Sequence variants of an antibody Fv against an HD domain-containing protein

The target was an HD domain-containing protein from Hyphomicrobiales: MSELIDKAIAIATEAHEGQSSKTGGPFIDHVRRVAETVAGEDEKQVAWLHDVVEKGPGWTFERLREEGFSEAVVDAVDAMSKRDGEEYFAFVRRSIENPLARPVKRADLTDNLAQMRQMGGDDSKFAEGLRILNERYPT

The starting Fv comprised heavy chain (HC) and light chain (LC) variable domains, each numbered sequentially: VH: QITLKESGPTLVKPTQTLTLTCTFSGFSLSTGFRQVSWIRQPPGKALEWLALIAAAESALNNPSLKSRLTVTKDTSKNQVVLTMTNMDPVDTATYYCARLGGTGGFDYWGQGTLVTVSS VL: DIQMTQSPSSLSTSVGDRVTITCRASQGIDTKLAWYQQKPGKAPKLLIYEASSLQSGVASRFSGSGSGTDFTFTISSLQPEDVATYFCQQSSGDSLTFGQGTKLEIK

Predicted starting complex, target first:
Amino acid sequence: MSELIDKAIAIATEAHEGQSSKTGGPFIDHVRRVAETVAGEDEKQVAWLHDVVEKGPGWTFERLREEGFSEAVVDAVDAMSKRDGEEYFAFVRRSIENPLARPVKRADLTDNLAQMRQMGGDDSKFAEGLRILNERYPT
Amino acid sequence: QITLKESGPTLVKPTQTLTLTCTFSGFSLSTGFRQVSWIRQPPGKALEWLALIAAAESALNNPSLKSRLTVTKDTSKNQVVLTMTNMDPVDTATYYCARLGGTGGFDYWGQGTLVTVSS
Amino acid sequence: DIQMTQSPSSLSTSVGDRVTITCRASQGIDTKLAWYQQKPGKAPKLLIYEASSLQSGVASRFSGSGSGTDFTFTISSLQPEDVATYFCQQSSGDSLTFGQGTKLEIK
């Protein structure tokens, strides 16, 4: 629903206020680019929310349910959220098994790769993440 | 200029319900990008986070106190209200409201109000 | 619930000295840690956010470092106005928790 997308934008904007990306710009700009890359309404909700629990103070999966996001959307945000002590590529392999999270994770990895390349930084983690995804789910 | 101020009773008897109001200015919850929180500090002891609420209606409460806490807001008055039931002398503390930023820090605090719970 | 343990609980040192206070989280919190200064009878003041970022208007002698579970707060050269209690606070878990504080005094 467009109302849920607007709510996701408001929550993400609040949750990421004052946060910077590795390239130095506002972190919300990364979130916006990921959301603009995916097409479905649920995919856009997941994209806007995908770092809210991981990086947004006071946000939990239960709070997202209380805001009215569907169980499918919240489960996909959970799949997109790195767990304590989780090895990065194990996280990638786990996240892509959620069908709703998968296109969002592809967009997320793609944006991170592009940003690191533009800055001349080490992009190898994101390149390997995309390779893992594309090997498991070729398109 | 961002300000927050706590108001309410300073003396409460055991078993009574405490109601505190946080009135703030210089930002808004109706269009805001910030969360308002209640935090208490018993005399000479550590700070204890109680609850927070944002523009959305959902609130996050400290799980150890969840059954006793209600947090509501009135965005037209720039107010957040804490209600805490069944007060006990161990709840004697200075109660603060503070603004939580996306960086995870409380960047603006009220001056605090000491609430004493005693017979 | 993530427990925050500060060390030391109190510290007495001289003007001009370097001061180091540590905070340990009971589980990994990435860089989701803030440091506060609190003077008697006053509300806490935010000094450091995201483990190492200096809050606007805070003196550059204050700094922070660390990630995961172990965090350090430093005053590079202690000034008389720095006498206060210092707290860490995490924002990673389902609740927000504070360290018990470190009382800093001048000899």

All structures and binding outcomes described here were predicted computationally, and none was measured.

The first variant changed HC L to K at position 100 and G to I at 101, in CDR-H3, and LC D to F at 94, in CDR-L3. The starting design, which served as the reference until bettered, had no reliable pose from which to read contacts. The variant was predicted to underperform it and could not be placed either.

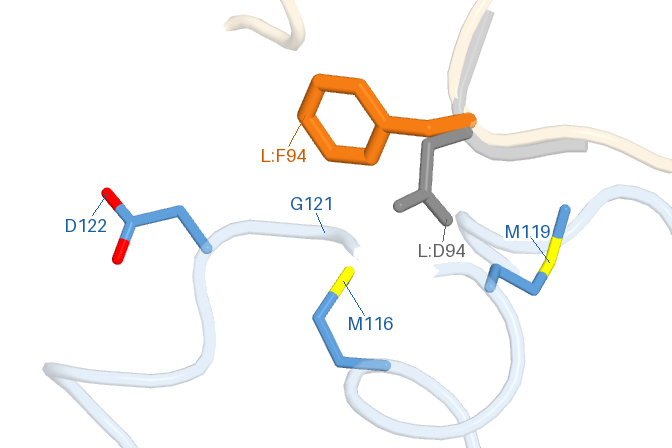
LC D to F at position 94 near target M116, M119 and D122, with the old binder overlaid on the new pose, the old side chain gray, the new orange and target residues blue. These views use one predicted model apiece and draw its polar contacts as dashes; some don't hold up in repeat predictions, and the text doesn't count them.

HC Q to S at position 35, in CDR-H1, was paired with S to Q at 58, in CDR-H2. These edits were expected to lower affinity. No dependable interface emerged to explain why.

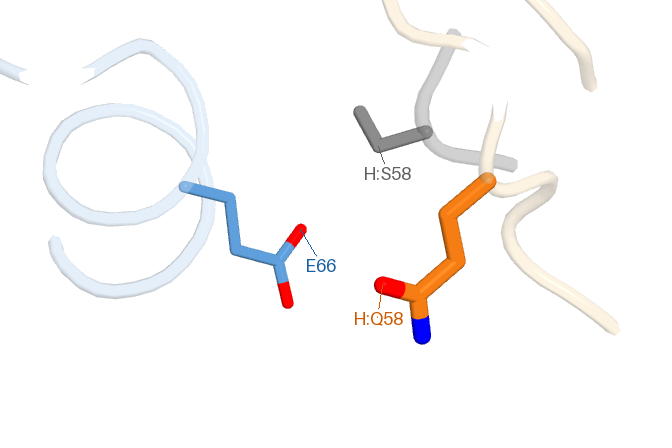
HC S to Q at position 58 near target E66, with the old binder overlaid on the new pose.

Following HC S to T at position 58 and LC G to S at 28, in CDR-L1, the Fv was predicted to bind less tightly. Its placement remained uncertain.

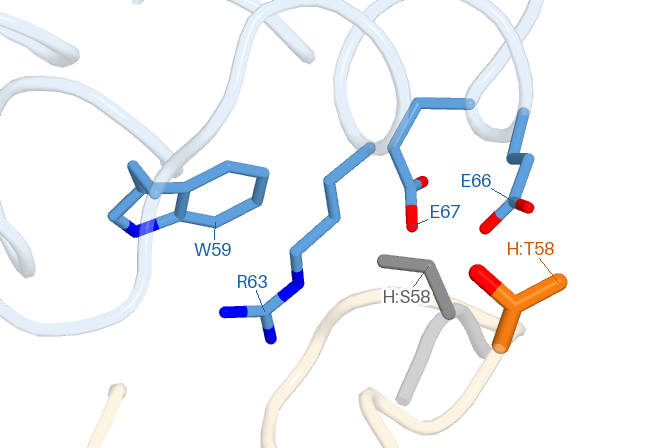
HC S to T at position 58, with target W59, R63, E66 and E67.

Where LC D to H at position 94 was made alone, modelled affinity slipped, again without interpretable contacts.

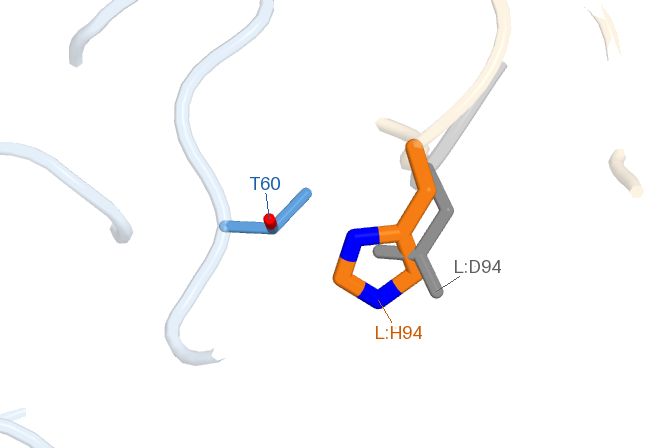
LC D to H at position 94, with target T60.

Two CDR-H2 edits came next, HC A to V at position 55 and A to G at 59. This variant was predicted to outperform the reference by far and replaced it. The Fv now adopted a defined pose, although HC V55 made no consistent contact and HC G59 only grazed target R63 and E66. The benefit may therefore have come through loop conformation, since valine restricts the backbone and glycine frees it, but neither edit was isolated.

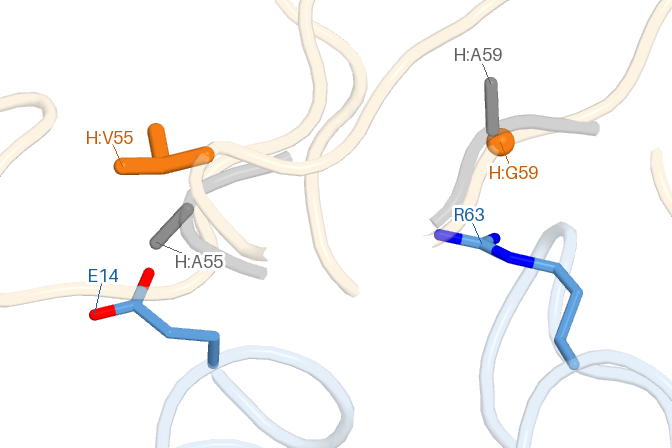
HC A to V at position 55 and A to G at 59, with target E14 and R63.

Another variant combined HC E to Y at position 57, G to I at 101 and T to K at 103. In the reference, HC E57 brushed target E66 and E67, HC G101 brushed target P57, and HC T103 rested on target G18. The edits were expected to reduce affinity. The tyrosine lay against target I11, W59, R63 and E67 and hydrogen-bonded to E14, while the isoleucine made only light contact and the lysine stayed on target G18. However, the pose shifted and HC F33 left target K7, A10 and I11, a loss that may have outweighed the contacts gained.

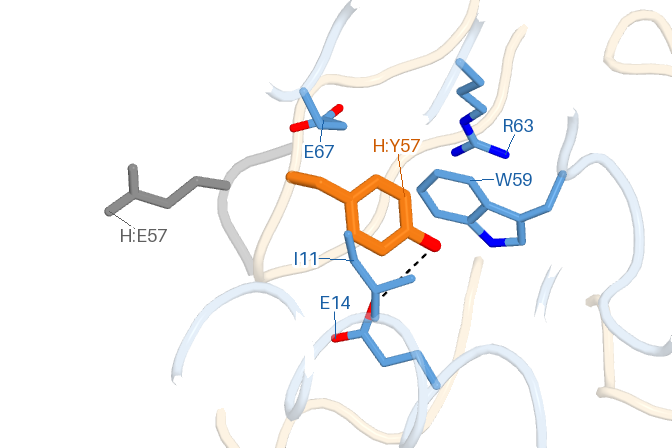
HC E to Y at position 57 among target I11, E14, W59, R63 and E67, with the old binder overlaid on the new pose.

HC Q to G at position 35, E to A at 57 and G to I at 102 were then made together. HC Q35 had hydrogen-bonded to target R63 and the P57 backbone, and the HC G102 backbone to target Q19. Following these edits, the Fv was predicted to bind far less tightly. It lost its defined pose, plausibly because glycine could not supply the glutamine's bonds or isoleucine distorted CDR-H3.

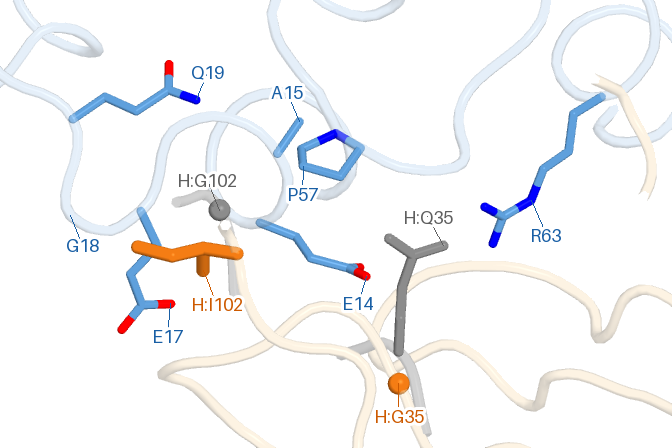
HC G to I at position 102 and Q to G at 35, with target E17, Q19, P57 and R63.

HC L to N at position 52 altered a CDR-H2 residue that only skimmed target G58 and R63. Where this edit was made, computed affinity fell steeply, and no reliable pose remained. Such light contacts did not explain the loss; the leucine may have supported neighbouring loops through hydrophobic packing that asparagine could not provide.

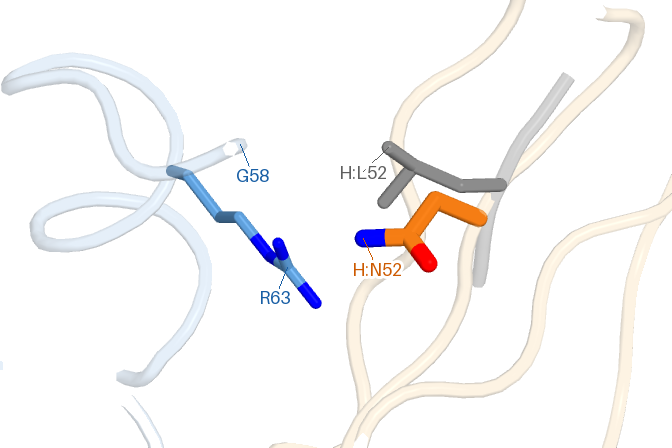
HC L to N at position 52, with target G58 and R63.

The next variant enlarged three HC residues: A to W at position 54, A to V at 56 and G to L at 104. HC A54 had grazed target R63 and HC G104 target P57, while HC A56 had no persistent contact. The set was predicted to underperform the reference by a wide margin. The Fv could not be placed, suggesting that at least one site lacked room for the added bulk.

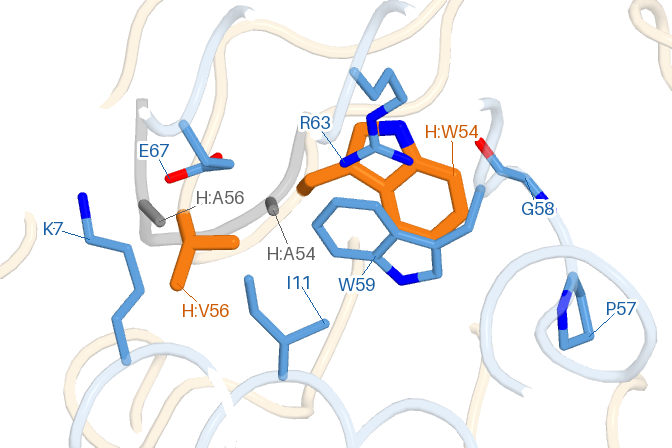
HC A to W at position 54 and A to V at 56, overlaid on the earlier pose near target I11, W59, R63 and E67.

LC L to F at position 96 changed a CDR-L3 residue with no lasting target contact. The edit was expected to raise affinity and was carried into the reference. The phenylalanine packed against target G58, probably because its larger, flat ring could reach the backbone that a glycine leaves exposed.

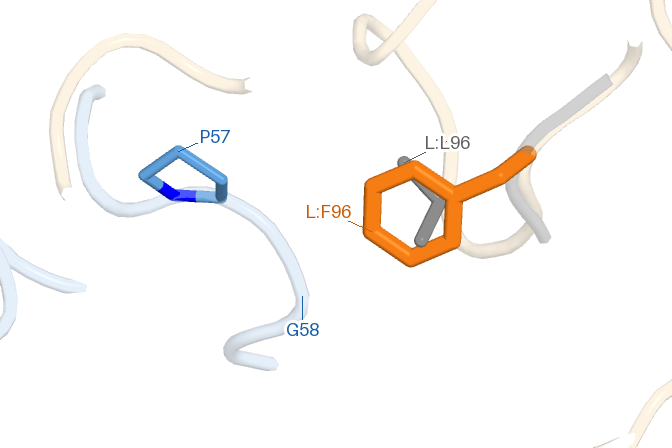
LC L to F at position 96, with target P57 and G58.

HC F to N at position 33 replaced a CDR-H1 ring that lay against target K7, A10, I11, E14, W59 and E67. Following this edit, the Fv was predicted to bind less tightly. The asparagine packed only against target E17, and HC R34 lost its salt bridge to target E14. Despite new contacts nearby, a small amide apparently covered this largely helical surface less well.

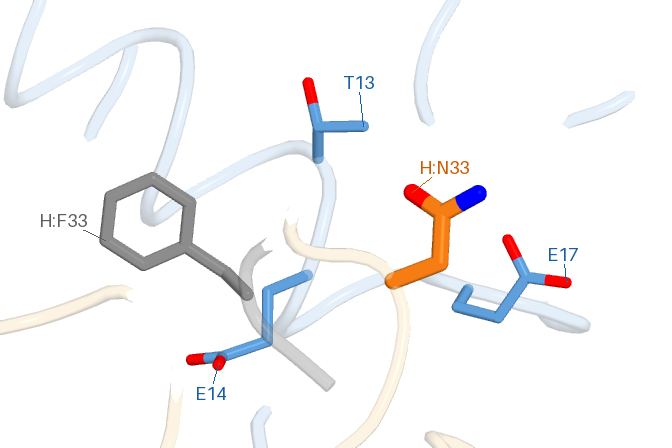
HC F to N at position 33 near target T13, E14 and E17, with the old binder overlaid on the new pose.

Three HC side chains were then shortened: R to K at position 34, A to G at 54 and E to D at 57. The arginine had formed salt bridges with target E14 and E17, the alanine had brushed target W59 and R63, and the glutamate target K7 and E67. Where these edits were made, modelled affinity climbed sharply, and the variant became the reference. HC K34 kept the bridge to target E17, and HC G54 grazed target E14 and R63. HC D57 gained a salt bridge to target K7 and a backbone hydrogen bond to target E67, despite lying near that residue's like charge. HC V55 settled onto target A10, HC F33 exchanged target I11 for T13, and HC S58 lost some contact with target R63. Shorter side chains may have let the loops sit closer to the helix, though no single edit could be credited.

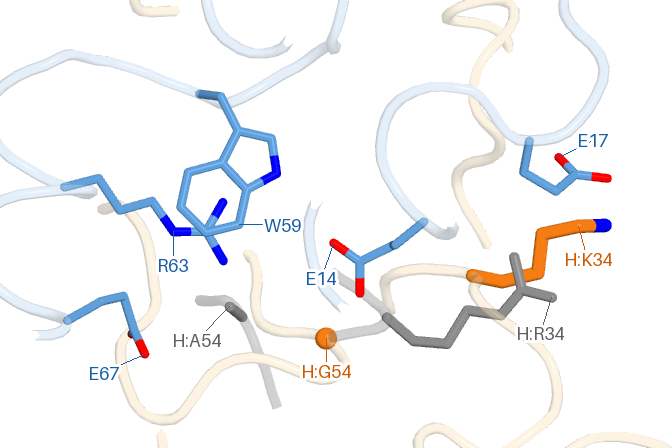
HC R to K at position 34 and A to G at 54, with target E14, E17, W59 and R63.

HC Q to K at position 35, S to E at 58 and G to Y at 101 followed. The glutamine had packed against target E14 while keeping its hydrogen bonds, the serine had bonded to target R63 and E67, and the glycine had skimmed target E17 and P57. The variant was predicted to fall far short of the reference and had no settled pose. Repulsion was a possible cause, with lysine introduced near target R63 and glutamate near target E67, as was crowding by the tyrosine.

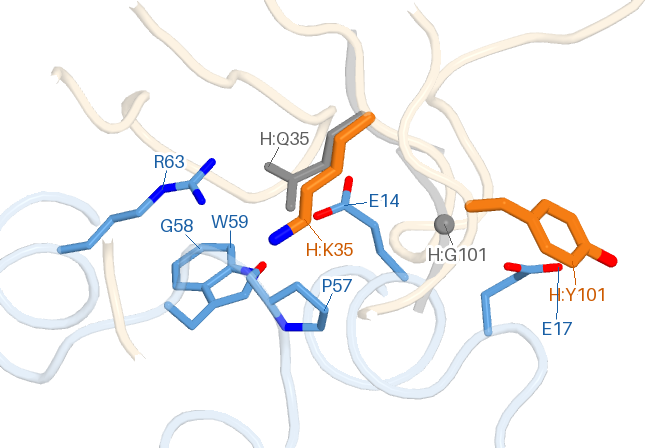
HC Q to K at position 35 and G to Y at 101, overlaid on the earlier pose near target E14, E17, P57 and R63.

HC Q to G at position 35, L to I at 52 and D to T at 57 replaced the hydrogen-bonding glutamine, the leucine beside target G58 and the charged partner of target K7. Together they were expected to lower affinity greatly. The pose became uncertain, perhaps through lost polar bonds or altered packing around the isoleucine.

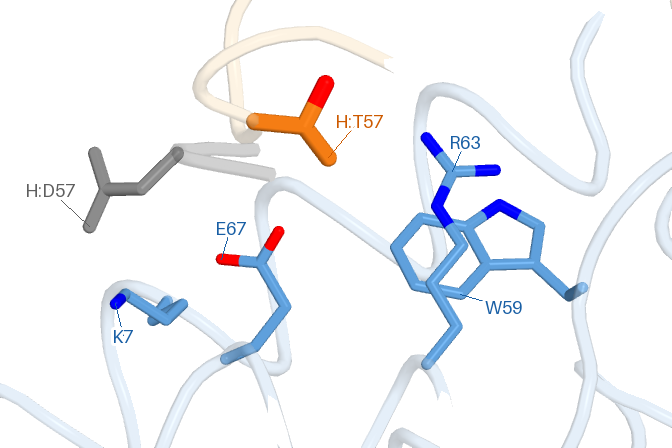
HC D to T at position 57, with target K7, W59, R63 and E67.

HC G to E at position 54 and G to D at 59 were combined with LC S to Y at 91, in CDR-L3. Between them, the glycines had lightly touched target E14, R63 and E66, and the serine target P57. Following these edits, predicted binding was far weaker, with no dependable pose. The carboxylates may have been repelled by the target's glutamates, or the larger residues may not have fitted.

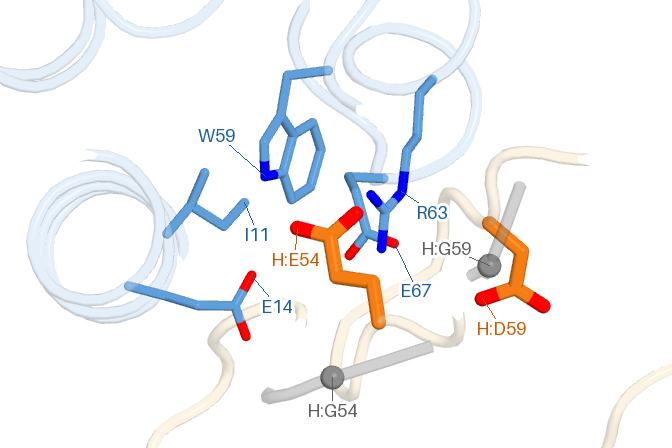
HC G to E at position 54 and G to D at 59, overlaid on the earlier pose near target E14, W59, R63 and E67.

HC S to G at position 58 was paired with LC D to I at 94. The serine had bonded to target R63 and E67 through its backbone and to E67 through its hydroxyl, while the aspartate had grazed target T60. Where these edits were made, computed affinity was roughly preserved, and the reference was kept. The glycine retained the backbone bonds and the isoleucine packed against target T60. Either both changes mattered little, or the new packing offset the lost hydroxyl.

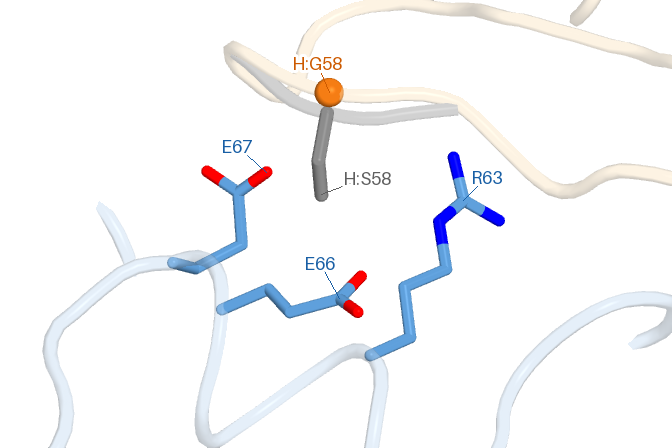
HC S to G at position 58, with target R63, E66 and E67.

The best design overall, predicted to bind far better than the start, carried forward HC K34, G54, V55, D57 and G59 and LC F96: VH: QITLKESGPTLVKPTQTLTLTCTFSGFSLSTGFKQVSWIRQPPGKALEWLALIGVADSGLNNPSLKSRLTVTKDTSKNQVVLTMTNMDPVDTATYYCARLGGTGGFDYWGQGTLVTVSS VL: DIQMTQSPSSLSTSVGDRVTITCRASQGIDTKLAWYQQKPGKAPKLLIYEASSLQSGVASRFSGSGSGTDFTFTISSLQPEDVATYFCQQSSGDSFTFGQGTKLEIK

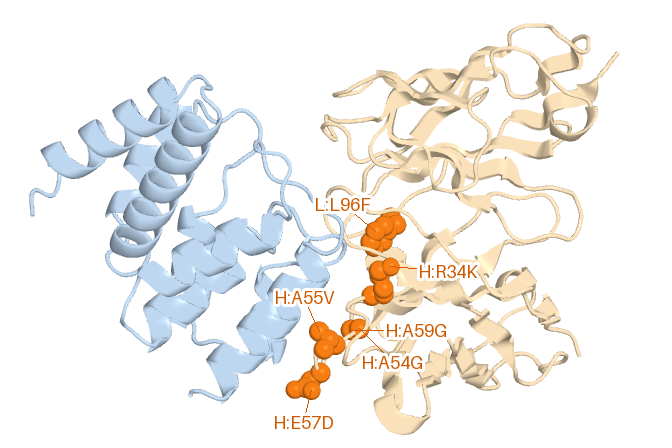
The final complex, with the target pale blue, the binder pale orange and side chains differing from the start as orange spheres.

Taken together, the predictions favored hydrophobic cover of the target helix around A10 to E14, supplied by HC F33, V55 and A56, and an aromatic ring at LC 96 against target P57 and G58. They also favored complementary polar groups: lysine at HC 34 for target E17, aspartate at HC 57 for target K7, and a neutral amide at HC 35 for target R63 and the P57 backbone. Backbone bonds from HC 58 to target R63 and E67, and from HC G102 to target E17 and Q19, extended the interface. Single edits supported only HC F33, HC L52 and LC F96, so the other preferences were less certain. The predictions argued against small polar replacements at HC 33 or 52 and, from combined edits, against losing HC Q35, enlarging the CDR-H3 glycines, or adding bulk or negative charge at HC 54, 58 and 59.